Q: A phenylalanine sits in a loop beside serine, glutamine, proline and leucine, at a site otherwise built largely from strands. The protein is the target here, a Methanosarcina proteinase inhibitor I42 chagasin domain-containing protein, and its partner is an 80-residue helical minibinder.

The target sequence is: MQELEVLPPINAAVGEIFEISIPSNPSSTGYNCLLSEMPSCVYFVESTYVPDEPTIPGKGGTSNFKFVAVESGNGPIIFHSVKFSQPLDILEPTPMQQRFVIVE

The starting binder is: SKEKEQFYERFMRTLEQVKSPEKREKFMQIFNEMIKLFDQVDEEFFEQVFDLFLKSVAVGNVEIAQMLLDQLKEEVKKNQ

Predicted starting complex, target first:
């Protein structure tokens, strides 16, 4: 049994909009999901947070990250969970926080 | 200082990757506020936050950059 699973690559055409959704629960855990790295073949548009339903304090939700494929290329999109403490608590990326993208 | 000049150079080099004039202006405003706080917080903490700030600039994430500035401001309050 593998301890880490790698998600399949995202395949996008130049000009295509795509999203990456990551479960997150910042109100209960204090960790925010931060986009940390991306290849030059994509452009980050925005992120949004969608609480799970029913909306209950501490239940969590999904962080959505919207991108546009802007030229051919490939590379990893990497997120980290970060708690704003002193020192900052930066966790290693989970399998869901690492997504390879291929733009053709 | 030389340290502040190095932070400025790193920021400007990273800012070149940002194509949106609106985002560039917002990042510049945030950087100018952050650098004023350098002498008012622990140096190691500032460098940690600044490294994440540069990552936010590189990917064009103004919201996270602002959160990082707010965190520095919170730390300054603790030191008063």
């Amino acid at each position: 049994m593998q301890e880490l699973e790698v998600l399949p690559p995202i395949n996008a055409a130049v000009g295509e909009i795509f999203e990456i959704s990551i479960p997150s629960n910042p109100s209960s855990t204090g960790y925010n999901c931060l986009l940390s790295e991306m290849p030059s073949c994509v452009y980050f548009v925005e992120s949004t947070y969608v609480p799970d339903e029913p909306t209950i304090p501490g239940k969590g939700g999904t962080s959505n990250f919207k991108f546009v494929a802007v030229e051919s290329g490939n590379g990893p999109i990497i997120f980290h969970s970060v708690k704003f403490s002193q020192p900052l608590d930066i966790l290693e990326p989970t399998p869901m926080q690492q997504r390879f993208v291929i733009v053709e | 200082s030389k340290e502040k000049e190095q932070f400025y150079e790193r920021f400007m080099r990273t800012l070149e990757q940002v194509k949106s004039p609106e985002k560039r202006e917002k990042f510049m405003q945030i950087f100018n506020e952050m650098i004023k706080l350098f002498d008012q917080v622990d140096e190691e903490f500032f460098e940690q936050v600044f490294d994440l700030f540069l990552k936010s600039v590189a990917v064009g994430n103004v919201e996270i950059a602002q959160m990082l500035l707010d965190q520095l401001k919170e730390e300054v309050k603790k030191n008063q």

What evidence is there to go on?

A: Every structure and outcome here is computed, and none is backed by experiment. Each variant is compared with the template, meaning the best design so far. The starting binder has no reliably predicted position on the target.

Q: I'd welcome your opinion on whether Q71M pushes the predicted affinity up or down.

A: Neither direction, it seems. Met71, in the binder's fourth helix, lies against the target's loop residues Phe84 and Leu88. That is a reasonable hydrophobic pairing, but it brings no advantage, and the template keeps Gln71.

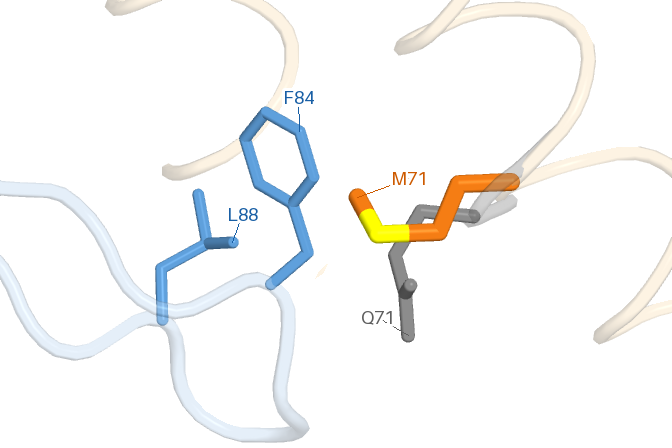
Q71M is shown near the target's Phe84 and Leu88, with the old side chain gray, the new one orange and target residues blue. Dashes in these pictures mark polar contacts in a single prediction; a bond that most other predictions lack is treated as absent in the text.

Q: Does F45Y leave the target bound more firmly than the template does?

A: Yes, more firmly, by prediction. Tyr45, in the binder's third helix, rests against the target's Ser85, Gln86 and Leu88 and hydrogen-bonds to the Ser85 backbone. The added hydroxyl may help place the ring on this partly polar loop, though the uncertain starting structure prevents a direct comparison. This variant becomes the template.

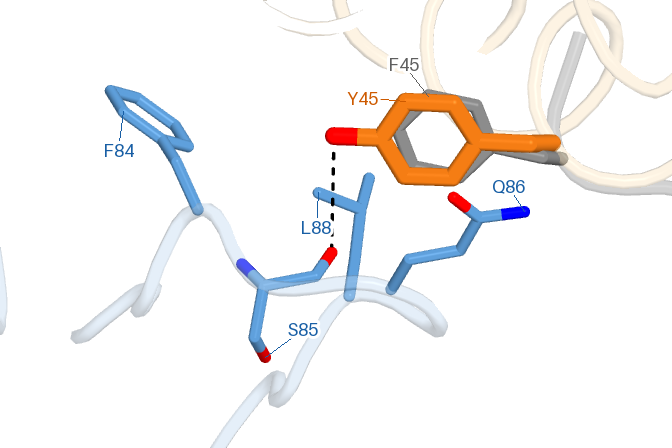
F45Y is shown with the target's Phe84, Ser85, Gln86 and Leu88.

Q: Up, down, or flat: modelled binding after I64M?

A: Up, by a lot, and Met64 is carried forward. Both side chains reach from the fourth helix to Leu34 on a target strand, so the contacts alone don't explain the gain. Methionine is flexible and unbranched, and may fit that leucine more comfortably while also suiting the helix better.

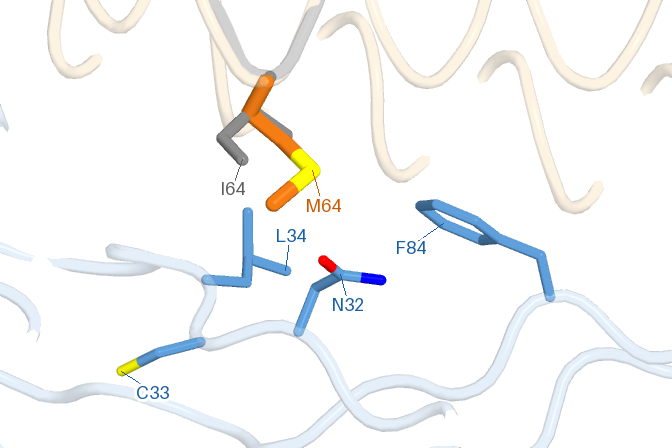
I64M is shown with the target's Asn32, Cys33, Leu34 and Phe84.

Q: Is Q48I expected to weaken or strengthen the association?

A: Weaken it, so Gln48 stays. From the third helix, the glutamine lies against the target's Pro87 and Leu88 and hydrogen-bonds to the Leu88 backbone. Isoleucine keeps only the side-on contact with Leu88, and the binder's Leu52 also loses the target's Val82 and Leu88. Branching close to the backbone may disturb the neighboring fit.

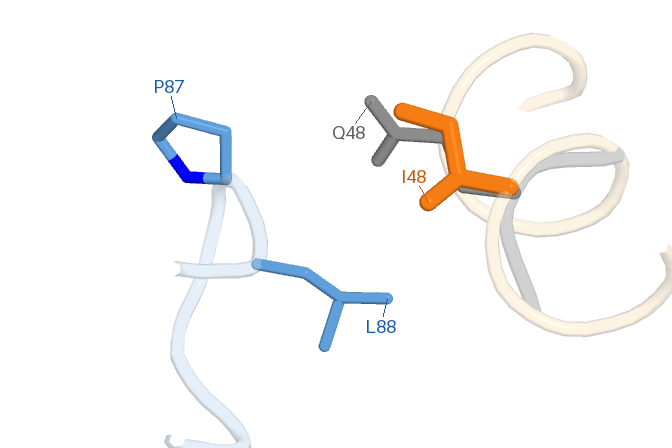
Q48I is shown with the target's Pro87 and Leu88.

Q: Is the predicted interaction likely to be reinforced by M64T?

A: No, likely undermined, and the template keeps Met64. Threonine still meets the target's Leu34, but it is short, polar and, like isoleucine, branched at the beta carbon, so it probably covers the leucine less well. Elsewhere, the binder's Lys23 trades a hydrogen bond to the target's Val45 backbone for one to Tyr43.

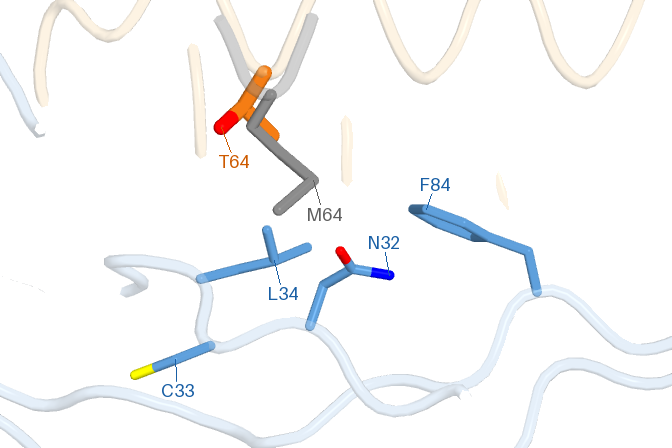
M64T is shown with the target's Asn32, Cys33, Leu34 and Phe84.

Q: How does the variant with both Y8R and K23R fare against the template?

A: It fares better in the prediction, and both changes are kept. Position 8, in the first helix, makes no lasting target contact before or after. In the second helix, Arg23 retains the lysine's hydrogen bonds to the backbone of the target's Phe44 and Val45, and also lies against Tyr43 and hydrogen-bonds to it. A flat guanidinium group suits both roles, but the changes come together, so neither can be credited alone.

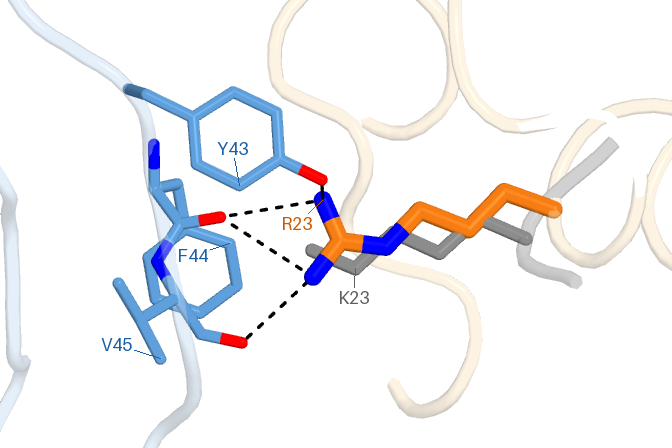
K23R is shown with the target's Tyr43, Phe44 and Val45.

Q: In your view, does E63K push the computed affinity up or down?

A: Up, and Lys63 joins the template. The glutamate, in the fourth helix, only grazes Ser47 on a target strand, whereas lysine hydrogen-bonds to its backbone. Lysine can donate to a backbone carbonyl and a charged glutamate cannot, which plausibly explains the gain.

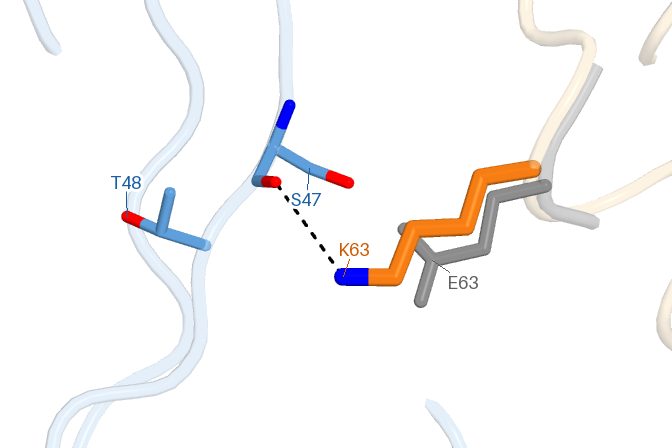
E63K is shown with the target's Ser47 and Thr48.

Q: I'm curious whether K63F leaves the target more firmly bound.

A: No, less firmly, according to the model. The hydrogen bond to the target's Ser47 backbone disappears, and the ring hardly reaches that residue. Hydrophobic bulk seems a poor substitute for a donor, so Lys63 stays.

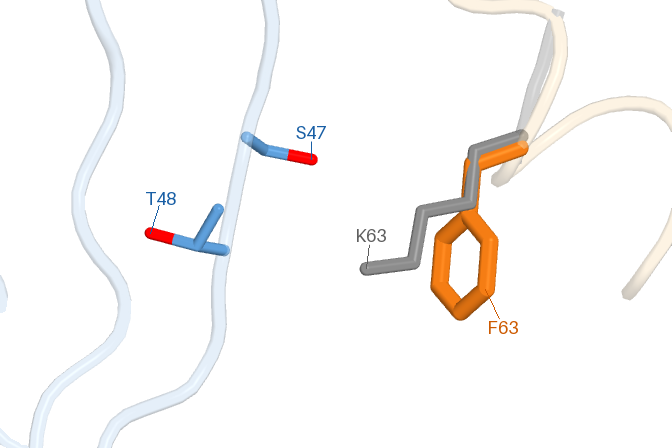
K63F is shown with the target's Ser47 and Thr48.

Q: Up, down, or flat: predicted binding after R23L?

A: Down, steeply. Leucine gives up the arginine's hydrogen bonds to the target's Tyr43 and to the Phe44 and Val45 backbone, leaving just a faint brush with Tyr43. This stretch of strand appears to need a long side chain with a polar tip. The template keeps Arg23.

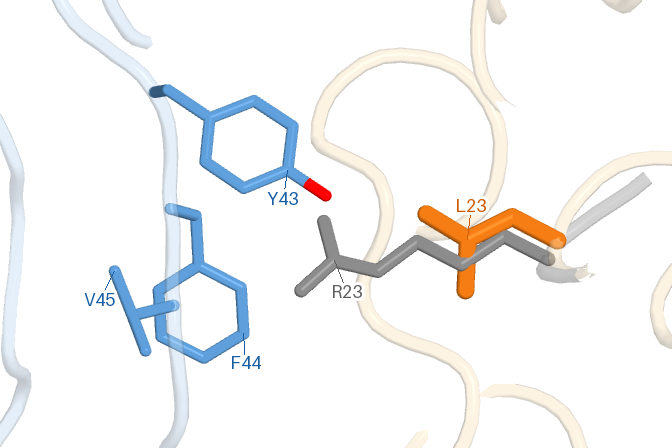
R23L is shown with the target's Tyr43, Phe44 and Val45.

Q: Does Y45W weaken or strengthen the modelled association?

A: It does neither, and Tyr45 stays. In the current template, the tyrosine rests on the target's Gln86 and Leu88 without its earlier bond to Ser85. Tryptophan keeps those contacts and hydrogen-bonds to the Ser85 backbone, while the binder's Glu75 gains a bond to Gln86. The additions bring no clear benefit, so either polar aromatic seems adequate.

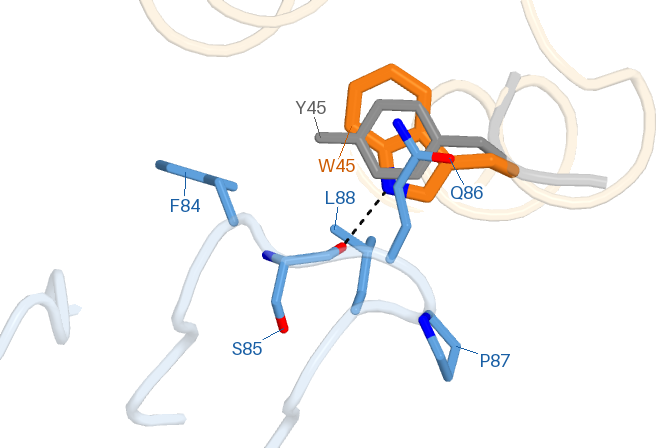
Y45W is shown with the target's loop from Phe84 to Leu88.

Q: Is the interaction likely to be reinforced by Q48M?

A: No, it is predicted to be left as is, and Gln48 remains. Like isoleucine, methionine touches the target's Leu88 but loses Pro87 and the backbone hydrogen bond, so those look dispensable. The difference may be that an unbranched side chain leaves the contacts of the binder's Leu52 intact.

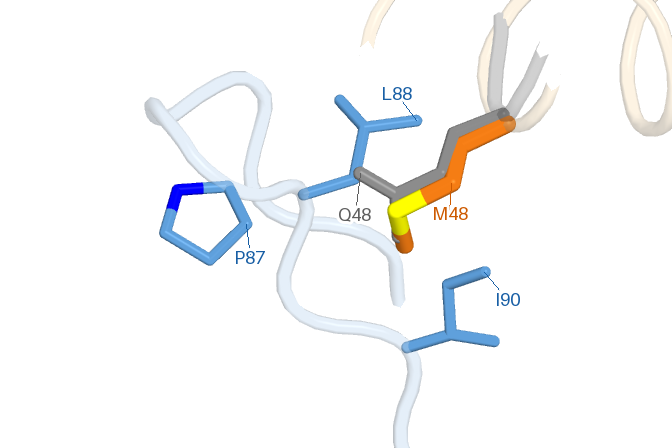
Q48M is shown with the target's Pro87, Leu88 and Ile90.

Q: Could you describe how the variant with Y45N and N61Y fares?

A: It fares worse in the prediction, and neither change is kept. The binder's Asn45 retains the target's Gln86 but loses Leu88. In the loop before the fourth helix, Asn61 touches only the target's Phe44, whereas Tyr61 also reaches Leu34, Leu35, Ser47 and Phe65 and hydrogen-bonds to the Cys33 backbone. A broader footprint is no guarantee of improvement, and either change could be responsible.

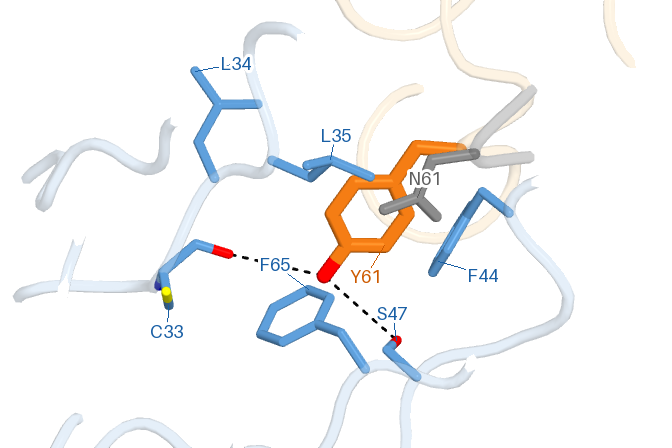
N61Y is shown with the target's Cys33, Leu34, Leu35, Phe44, Ser47 and Phe65.

Q: Would you say K55S pushes the expected affinity up or down?

A: Down, by a wide margin, so Lys55 stays. The lysine, in the third helix, lies against the target's Ser36, and with serine the binder can no longer be placed reliably. That modest contact hardly explains so large an effect, though the long side chain may also support the helix.

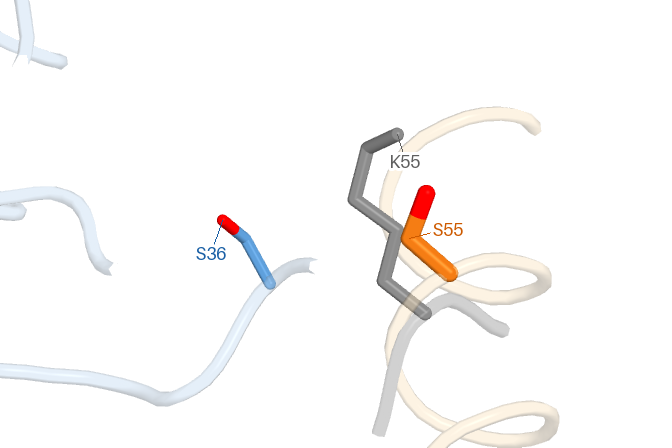
K55S is shown with the target's Ser36.

Q: Does V49Y leave the target bound more firmly?

A: No, just as firmly, by prediction. Either residue meets the target's Leu88 from the third helix, but with Tyr49 the binder's Tyr45 loses that leucine. The larger ring seems to redistribute contact rather than add any, and the template keeps Val49.

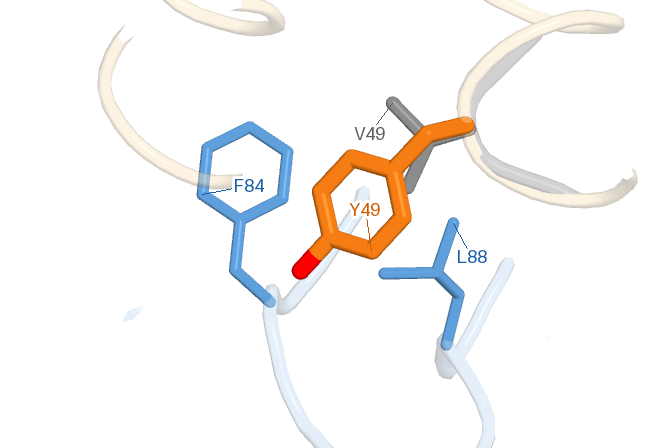
V49Y is shown with the target's Phe84 and Leu88.

Q: Up, down, or flat: computed binding after N61L?

A: Down, heavily, and Asn61 remains. Leucine keeps the target's Phe44 and adds Leu35, so lost contacts are not the explanation. Asparagine may shape the binder's loop or stabilize the start of the next helix. That would also fit the decline in the variant carrying Tyr61, but it is only an inference.

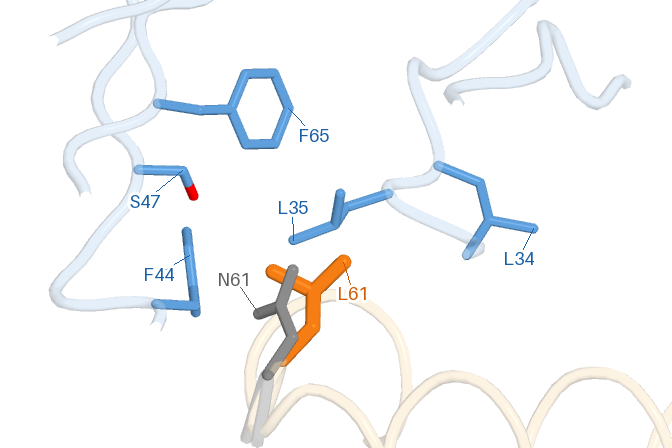
N61L is shown with the target's Leu34, Leu35, Phe44, Ser47 and Phe65.

Q: Is L52Y predicted to weaken or strengthen the association?

A: Neither, and Leu52 stays. From the third helix, it nestles among the target's Leu34, Val82, Leu88 and Ile90. Tyrosine keeps all but Leu88, suggesting that this hydrophobic patch has room for a ring without rewarding one.

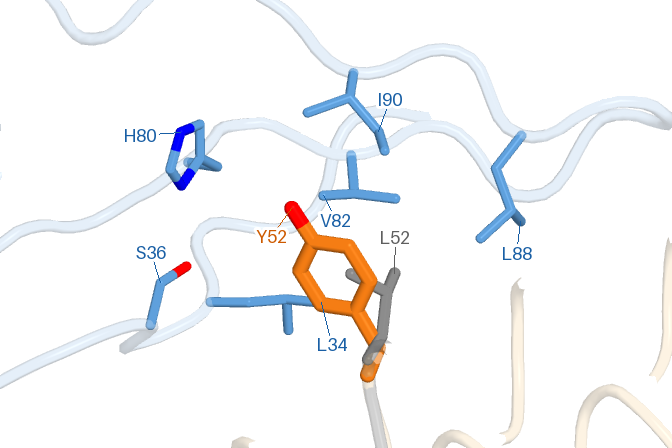
L52Y is shown with the target's Leu34, Ser36, His80, Val82, Leu88 and Ile90.

Q: Is K63M likely to reinforce the modelled interaction?

A: No, likely to undermine it, so Lys63 is retained. Methionine has similar flexibility but no donor, and it merely skims the target's Ser47, as glutamate and phenylalanine do. The binder's Tyr45 gains the target's Pro87 while its Lys55 loses Ser36, so the missing hydrogen bond may not be the whole cause.

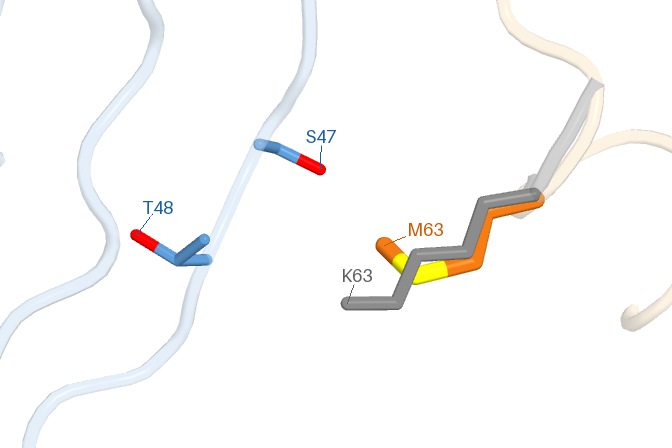
K63M is shown with the target's Ser47 and Thr48.

Q: How does the E75D variant fare against the template?

A: It is predicted to fare worse, and Glu75 stays. Both acids, in the fourth helix, have only marginal contact with the target's Gln86, so the interface offers no clear reason. Aspartate's poorer fit in helices may contribute.

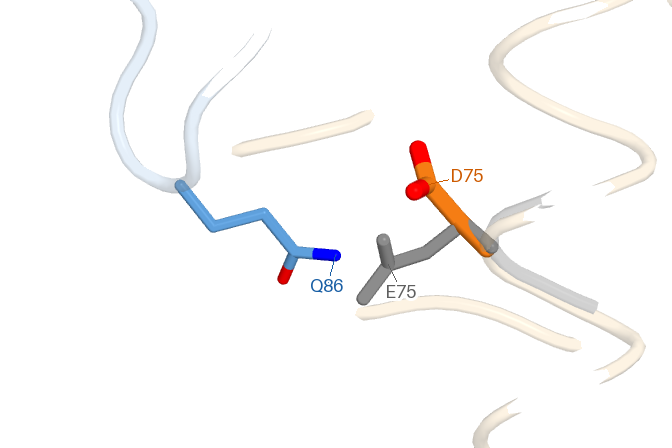
E75D is shown with the target's Gln86.

Q: Which design comes out best overall?

A: The one carrying Y8R, K23R, F45Y, E63K and I64M. It is predicted to bind far better than the start, with a confidently modelled interface.

Its sequence is: SKEKEQFRERFMRTLEQVKSPERREKFMQIFNEMIKLFDQVDEEYFEQVFDLFLKSVAVGNVKMAQMLLDQLKEEVKKNQ

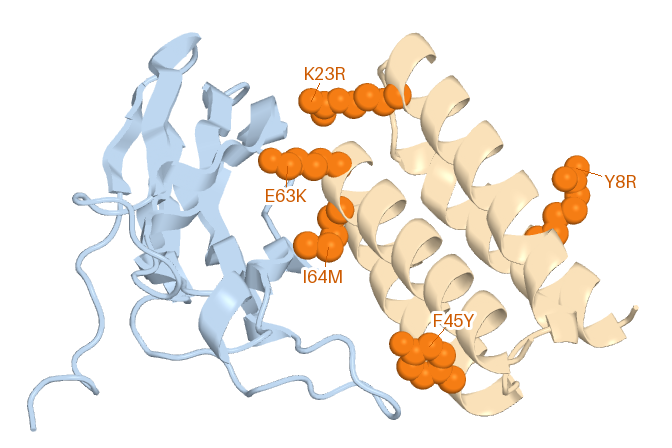
The whole final complex is shown with the target pale blue, the binder pale orange and side chains that differ from the start as orange spheres.

Q: So what does this target want from a binder?

A: The predictions favor a hydrophobic center with hydrogen-bond donors around it. The binder's Met64 and Leu52 cover the target's Leu34, with Leu52 extending to Val82, Leu88 and Ile90. Along the target's loop, they favor tyrosine or tryptophan at binder position 45 and unbranched glutamine or methionine at 48. The binder's Val49 also meets Leu88, its Leu68 and Gln71 meet Phe84, and its Val59 meets Leu35, Glu37 and Met38.

On the strands, they favor long basic side chains: the binder's Arg23 for Tyr43 and the Phe44 and Val45 backbone, Lys63 for the Ser47 backbone, and Lys55 against Ser36. They also favor keeping the binder's Asn61 beside the target's Phe44.

They argue against hydrophobic replacements at binder positions 23, 61 and 63, beta-branched residues at 48 and 64, and shortening Lys55 or Glu75. Larger rings at 49 and 52 are tolerated, but offer no predicted gain.